The binder covers a surface of a histidine kinase from an unclassified Thioclava, possibly a single domain of that protein. This surface combines a short helix, several strands rich in hydrophobic side chains, and loops that expose charged residues and backbone groups.

Target sequence: MKASETSNLLLVDPARELPSSLKEISGQAIQVLQYDQITAQKMVKLRPELVLAPLLSERFDILDLAKRLEEFGFTGKLRAYSRPLPNISAIRQEVRAAHPQLDFDIFTLPVDEFRDN

The starting design is a 66-residue minibinder with three helices: MSERERKIRKRLFKEFMEMIEKYDLSEEMKKKLYKVYEDLMAMGLSIEEFQIMLRILRFLVEEAMQ

Predicted starting complex, target first:
Amino acid sequence: MKASETSNLLLVDPARELPSSLKEISGQAIQVLQYDQITAQKMVKLRPELVLAPLLSERFDILDLAKRLEEFGFTGKLRAYSRPLPNISAIRQEVRAAHPQLDFDIFTLPVDEFRDN
Amino acid sequence: MSERERKIRKRLFKEFMEMIEKYDLSEEMKKKLYKVYEDLMAMGLSIEEFQIMLRILRFLVEEAMQ
């Protein structure tokens, strides 16, 4: 049996369940956890290459997540998503300074349209 | 959902499909992606949620081509 060497994406606290048609494409490449379900044991088993999470959450902020991931040995890509905010650059730099071993970045949603959301 | 909101999401998906044309996906995969699009449109997602879903799809396509 081939080992799980495919790249894995860990979604943390997604706001919506993935539709079945998307899950069919993903196979086992996408795995979902709530923030409080992230443990060292899970991280060793899942071995994600990319973690995707909201920049801001009522359960955690991105510094909390970065610290937990790093404590559990994660050194891959951490990508946070956010509405446009005036302080995105400052947040990016703060996380990178505190966790230089992580490949951290923030990408903004929504809407390439004409409104701040 | 308003007609304007539908048009914005349709445009976003069209742009996503154009971005991944460089990967020369099979017709079978393209059909699967359009099925995902239809399901996403039916879910009543905000524009932000829709774009998160497209970002996830981008990850899947990019990993399949590596």

All structures and binding changes here are computed, and none was measured in a laboratory. Each mutant is made from the running best and compared with it, and mutations always refer to the binder.

## Gln51Glu/Met53Gln

What happens when helix 3 gains an acid and trades a methionine for an amide?

Prediction: The modelled interaction gets stronger. Gln51 hydrogen-bonded to the backbone of target Pro110; Glu51 bonds to that of Val111 and lies against Leu109 and Pro110. Met53 rested on target Arg16 and Leu18, whereas Gln53 bonds to the backbone of Glu17. Exposed loop backbone plausibly suits polar partners, though neither mutation is tested alone. Both carry forward.

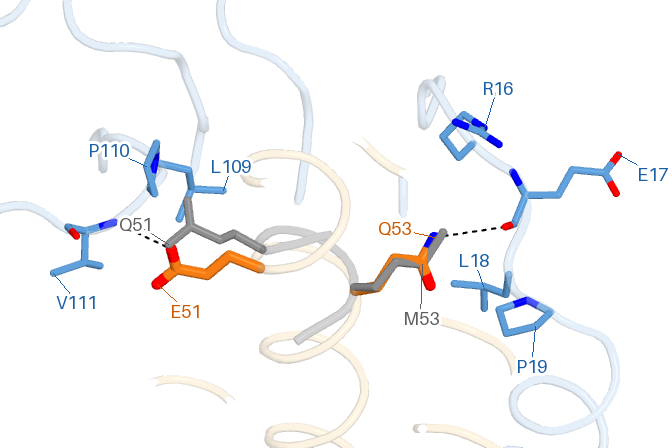
Gln51Glu/Met53Gln near target Glu17, Pro110 and Val111, with old side chains gray, new ones orange and target residues blue. Each close-up shows one of several predicted models, with close polar atoms joined by dashes; the text counts only contacts that most of the models share.

## Leu40Met

Can methionine replace leucine in helix 2?

Prediction: Predicted affinity is lower. Leu40 sits against target Pro19, which Met40 only grazes. The branched side chain may fit the proline ring better than a flexible one.

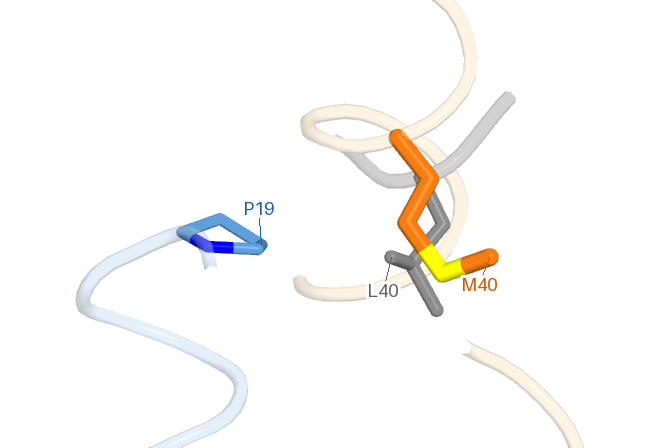
Leu40Met beside target Pro19.

## Arg55Gln

What follows from removing this charge in helix 3?

Prediction: The mutation is predicted to impair binding severely. Gln55 keeps the arginine's contacts with target Phe107 and Leu109 and adds Val111. However, the binder shifts, and its Arg11 and Glu51 lose their hydrogen bonds to target Val111. Arginine's length or charge may help set the orientation.

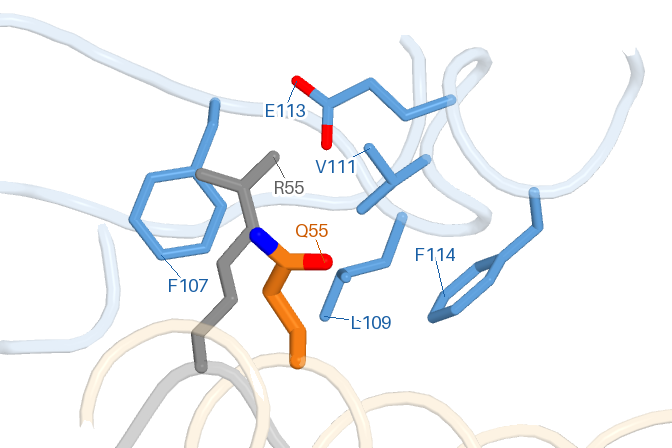
Arg55Gln with target Phe107, Leu109 and Val111.

## Phe59Leu/Leu60Ile

How do two hydrophobic swaps late in helix 3 fare?

Prediction: The modelled interaction becomes much weaker. Phe59 spanned target Ser7, Asn8, Leu9 and Leu50, but Leu59 keeps only Leu50. Ile60 adds target Ile30 to the leucine's Ile25 and Ser26. The binder moves, and either mutation could be responsible.

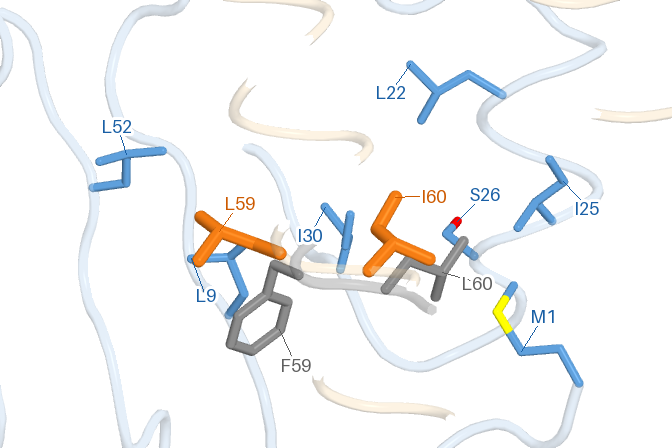
Phe59Leu/Leu60Ile near target Leu9, Ile25, Ser26 and Ile30.

## Glu48Arg/Ala64Ser

What about a charge reversal and a new hydroxyl at opposite ends of helix 3?

Prediction: The pair is predicted to be very damaging. Arg48 retains target Leu109 but loses Pro110, and Ser64 gives up the alanine's contact with Ser7. Repulsion from nearby target Arg83 might contribute.

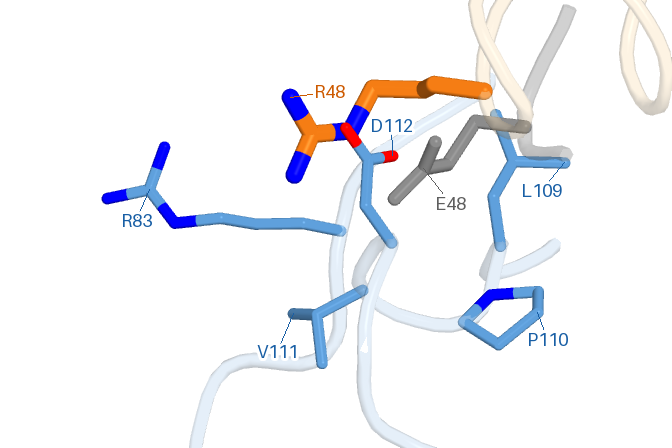
Glu48Arg near target Arg83, Leu109 and Pro110.

## Leu33Val/Ile56Arg

What if helix 2 takes a smaller side chain and helix 3 a charged one?

Prediction: Predicted affinity falls sharply. Position 33 hardly reaches target Ile25 either way. Ile56 nestled among target Leu9, Leu11, Leu18 and Leu52, while Arg56 retains only Leu18 as the binder shifts. Placing a charge among leucines is the likelier cause.

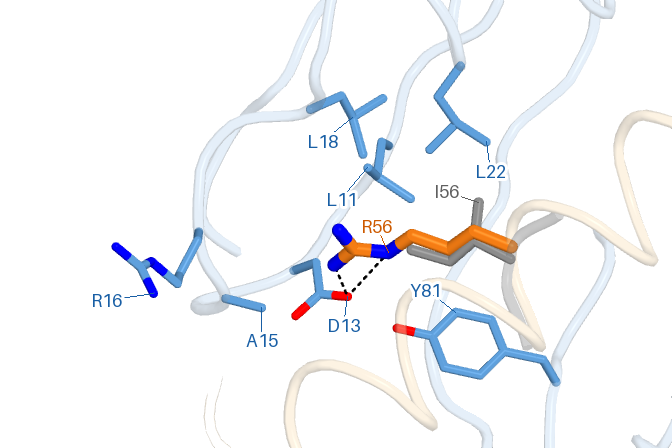
Ile56Arg near target Leu11 and Leu18, with the old binder overlaid on the new pose.

## Leu45Tyr/Gln53Arg

How do larger residues fare in helix 3 and the loop before it?

Prediction: They are predicted to impair binding greatly. Tyr45 keeps the leucine's contact with target Arg16 and bonds to the backbone of Glu17. Arg53 moves the glutamine's backbone bond from target Glu17 to Arg16 and touches Leu18. Binder Ile56 loses target Leu18, so the added bulk may disturb neighbouring packing.

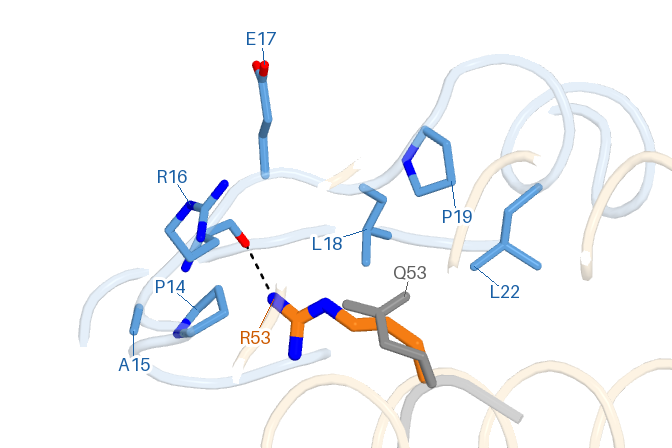
Gln53Arg beside target Arg16, Glu17 and Leu18.

## Arg4Ala/Glu63Met

Does removing a charge near each end of the binder matter?

Prediction: The modelled interaction weakens greatly. Ala4 loses a marginal contact with target Asp112. Met63 touches target Asn8, replacing a backbone hydrogen bond to Ser7. The binder's bonds to target Val111 also go, though these small local changes do not clearly explain why.

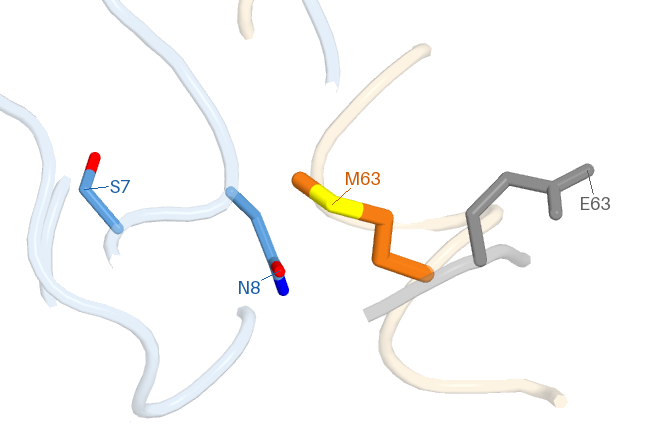
Glu63Met beside target Ser7 and Asn8.

## Phe59Ile

What does isoleucine do in place of this helix 3 ring?

Prediction: It is predicted to improve binding. The binder repositions, and residue 59 leaves target Ser7, Asn8, Leu9 and Leu50 for Leu52, Arg79, Tyr81 and Phe107. Isoleucine's compact shape seems to suit these strands. Leucine reached no such site, although that mutant also changed position 60. Phe59Ile joins the running best.

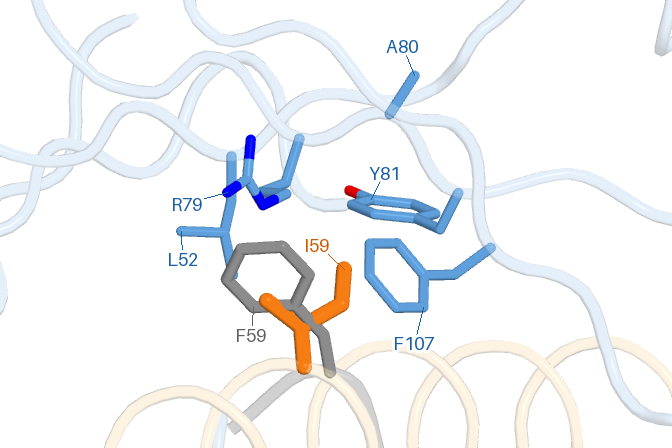
Phe59Ile with target Leu52, Arg79, Tyr81 and Phe107, the old binder overlaid on the new pose.

## Arg11Ala/Leu12Glu

What comes of making helix 1 more acidic?

Prediction: Predicted affinity is far lower. Arg11 and Leu12 only brushed target Phe114 and Val111, respectively. Ala11 makes no lasting contact, and Glu12 forms a salt bridge with target Arg115. The binder shifts and its Arg55 loses target Tyr81, so the bridge may come at the expense of central packing.

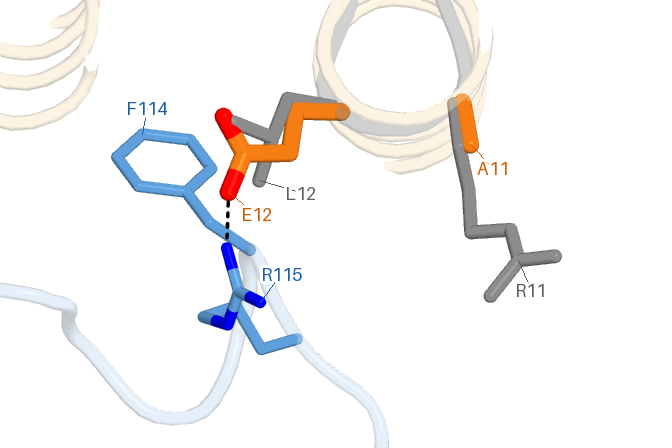
Arg11Ala/Leu12Glu near target Phe114 and Arg115, the old binder overlaid on the new pose.

## Arg58Leu

Can leucine stand in for this arginine in helix 3?

Prediction: The swap is predicted to be highly damaging. Arg58 lies along target Phe107 and hydrogen-bonds to the backbone of Thr108. Leu58 does neither, and the binder moves. The site appears to need both reach and a hydrogen-bond donor.

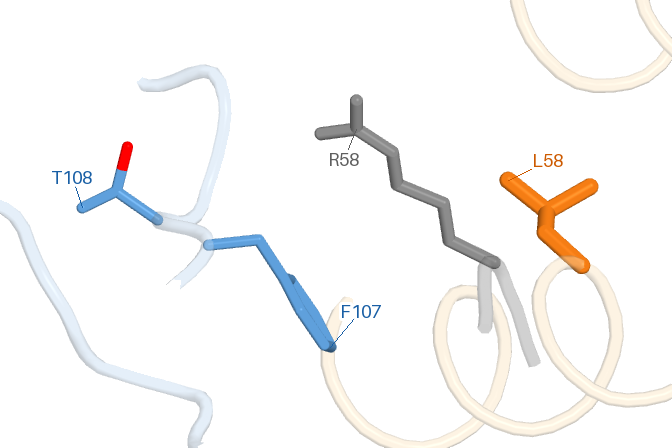
Arg58Leu beside target Phe107 and Thr108.

## Lys32Met/Met43Tyr

How does helix 2 respond to one charge fewer and a new ring?

Prediction: The modelled interaction gets far weaker. Position 32 stays on target Ile25. Tyr43 keeps the methionine's contacts with target Arg16 and Pro19 and adds backbone bonds to Glu17 and Leu18. Yet the binder shifts and its Gln53 loses Glu17, suggesting competition for that loop.

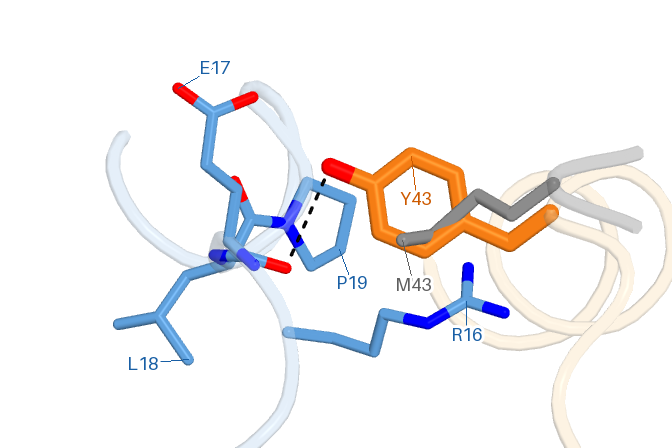
Met43Tyr against target Arg16, Glu17, Leu18 and Pro19.

## Glu15Leu/Leu57Phe

What does more hydrophobic character in helices 1 and 3 bring?

Prediction: Predicted affinity drops steeply. Glu15 touched target Val111, while Leu15 merely skims Phe114. Phe57 keeps target Leu22 but loses Ile25 as the binder moves. The ring may fit that helix poorly, but the two effects cannot be separated.

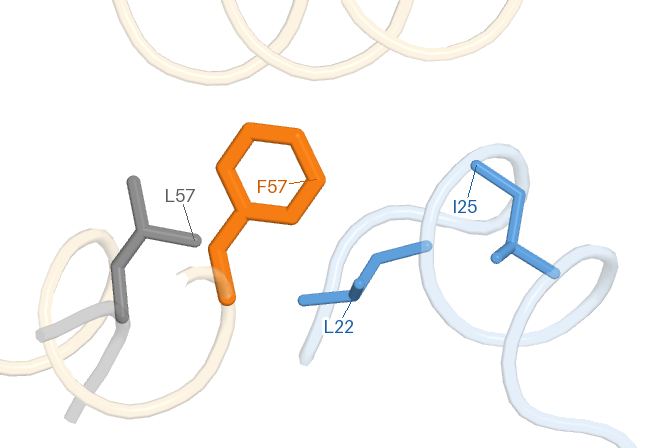
Leu57Phe beside target Leu22 and Ile25.

## Glu15Asp/Lys32Ser

What if side chains in helices 1 and 2 are shortened?

Prediction: This is predicted to impair binding heavily. Asp15 no longer reaches target Val111, while Ser32 still touches Ile25, and the binder shifts. Both replacements also favor helices less, which may contribute.

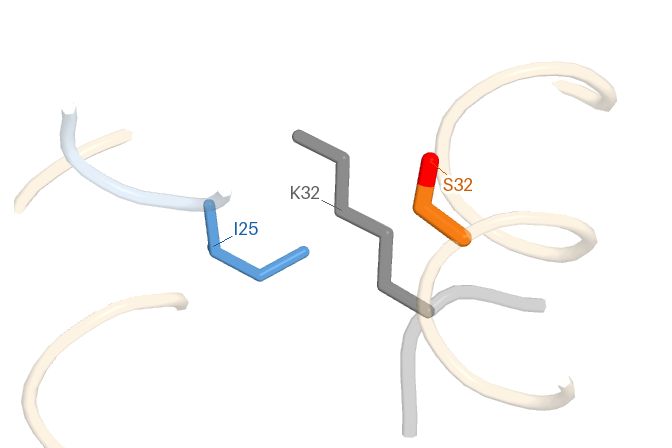
Lys32Ser beside target Ile25.

## Leu33Tyr/Ile59Trp

How do aromatic rings fare in helices 2 and 3?

Prediction: The modelled interaction is much weaker. Position 33 remains on target Ile25. Trp59 keeps target Leu52 and Phe107 but exchanges Arg79 and Tyr81 for Leu50 in a shifted pose. Tryptophan may be too large for the isoleucine's site, though Tyr33 could also matter.

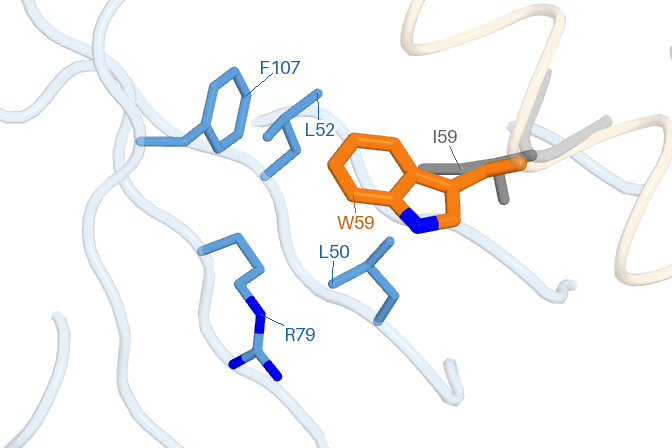
Ile59Trp among target Leu50, Leu52, Arg79 and Phe107, the old binder overlaid on the new pose.

## Phe16Leu

What does a smaller hydrophobic residue do in helix 1?

Prediction: Predicted affinity is much lower. Neither residue has a steady target contact, so direct contacts do not explain the result. The binder does move, and Phe16 may support the packing of its own helices.

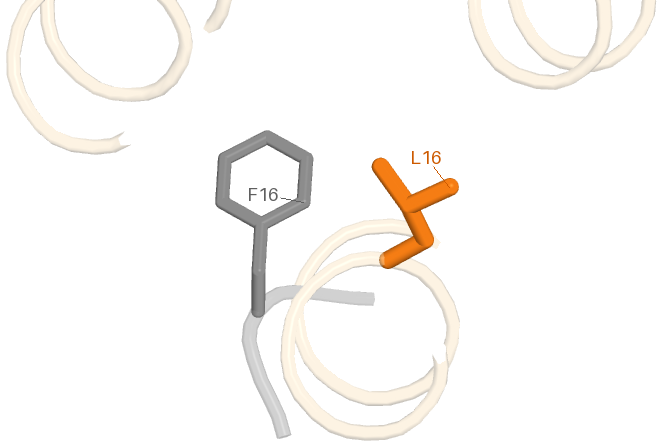
Phe16Leu with no target residue close enough to draw, the old binder overlaid on the new pose.

## Ile52Glu/Glu62His

What happens when helix 3 gains one acid and trades another for histidine?

Prediction: The pair is predicted to be advantageous. Glu52 keeps the isoleucine's contact with target Tyr81 and adds a hydrogen bond to the backbone of Ala15. His62, like the glutamate, rests on target Phe107. Binder Arg55 also gains a backbone bond to target Leu109. The new bonds are a plausible cause, but neither mutation is isolated. Both are kept.

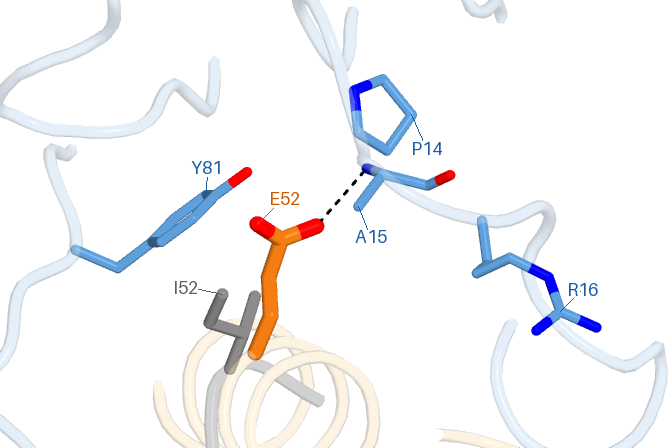
Ile52Glu beside target Ala15 and Tyr81.

## Leu54Met/Leu60Phe

Can two leucines in helix 3 give way to methionine and phenylalanine?

Prediction: The modelled interaction weakens considerably. Met54 loses the leucine's contact with target Leu109. Phe60 extends from target Ser26 to Leu9, Leu22 and Ile25, while binder Leu33 and Val36 lose Ile25. The ring may displace helix 2, or the loss at position 54 may dominate.

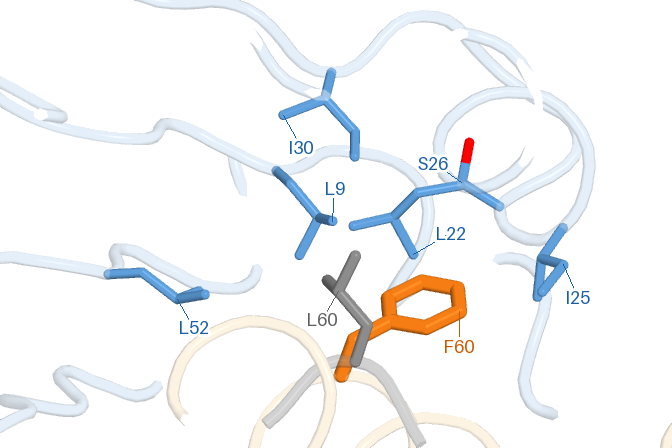
Leu60Phe among target Leu9, Leu22, Ile25 and Ser26.

## What the target wants

The overall best design carries Gln51Glu/Ile52Glu/Met53Gln/Phe59Ile/Glu62His. Its predicted affinity is far higher than that of the start, and its interface is modelled with confidence.

Final sequence: MSERERKIRKRLFKEFMEMIEKYDLSEEMKKKLYKVYEDLMAMGLSIEEFEEQLRILRILVHEAMQ

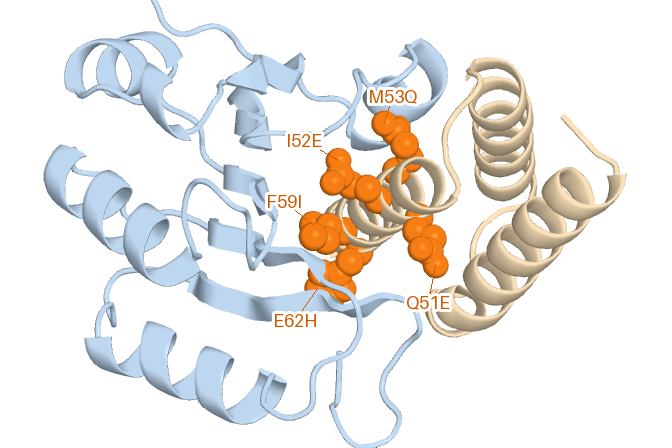
The final complex, with the target pale blue, the binder pale orange and side chains that differ from the start as orange spheres.

The predictions favor moderately sized aliphatic residues at the centre: binder Ile56 on target Leu11, Leu18 and Tyr81, and binder Ile59 on target Leu52, Arg79, Tyr81 and Phe107. Binder Val36, Leu40 and Leu57 cover the target's Pro19, Leu22 and Ile25.

Around this core, they favor polar side chains that reach the target's backbone. Binder Glu52 bonds to target Ala15, and Gln53 to Arg16 and Glu17. Binder Arg55 and Arg58 combine packing with backbone bonds, to target Ser82 and Leu109 and to Thr108 and Asn117, respectively. At the edges, binder Glu49 pairs with target Arg16, and binder Glu63 with target Lys77 and Arg79.

The predictions argue against shortening either of those binder arginines or replacing Phe16 or Leu40 as tried here. Less certainly, because these mutations came in pairs, they disfavor a charge at binder position 56 and bulky rings at 43, 57, 59 and 60. Extra contacts at one position are not enough when the neighbouring packing is lost.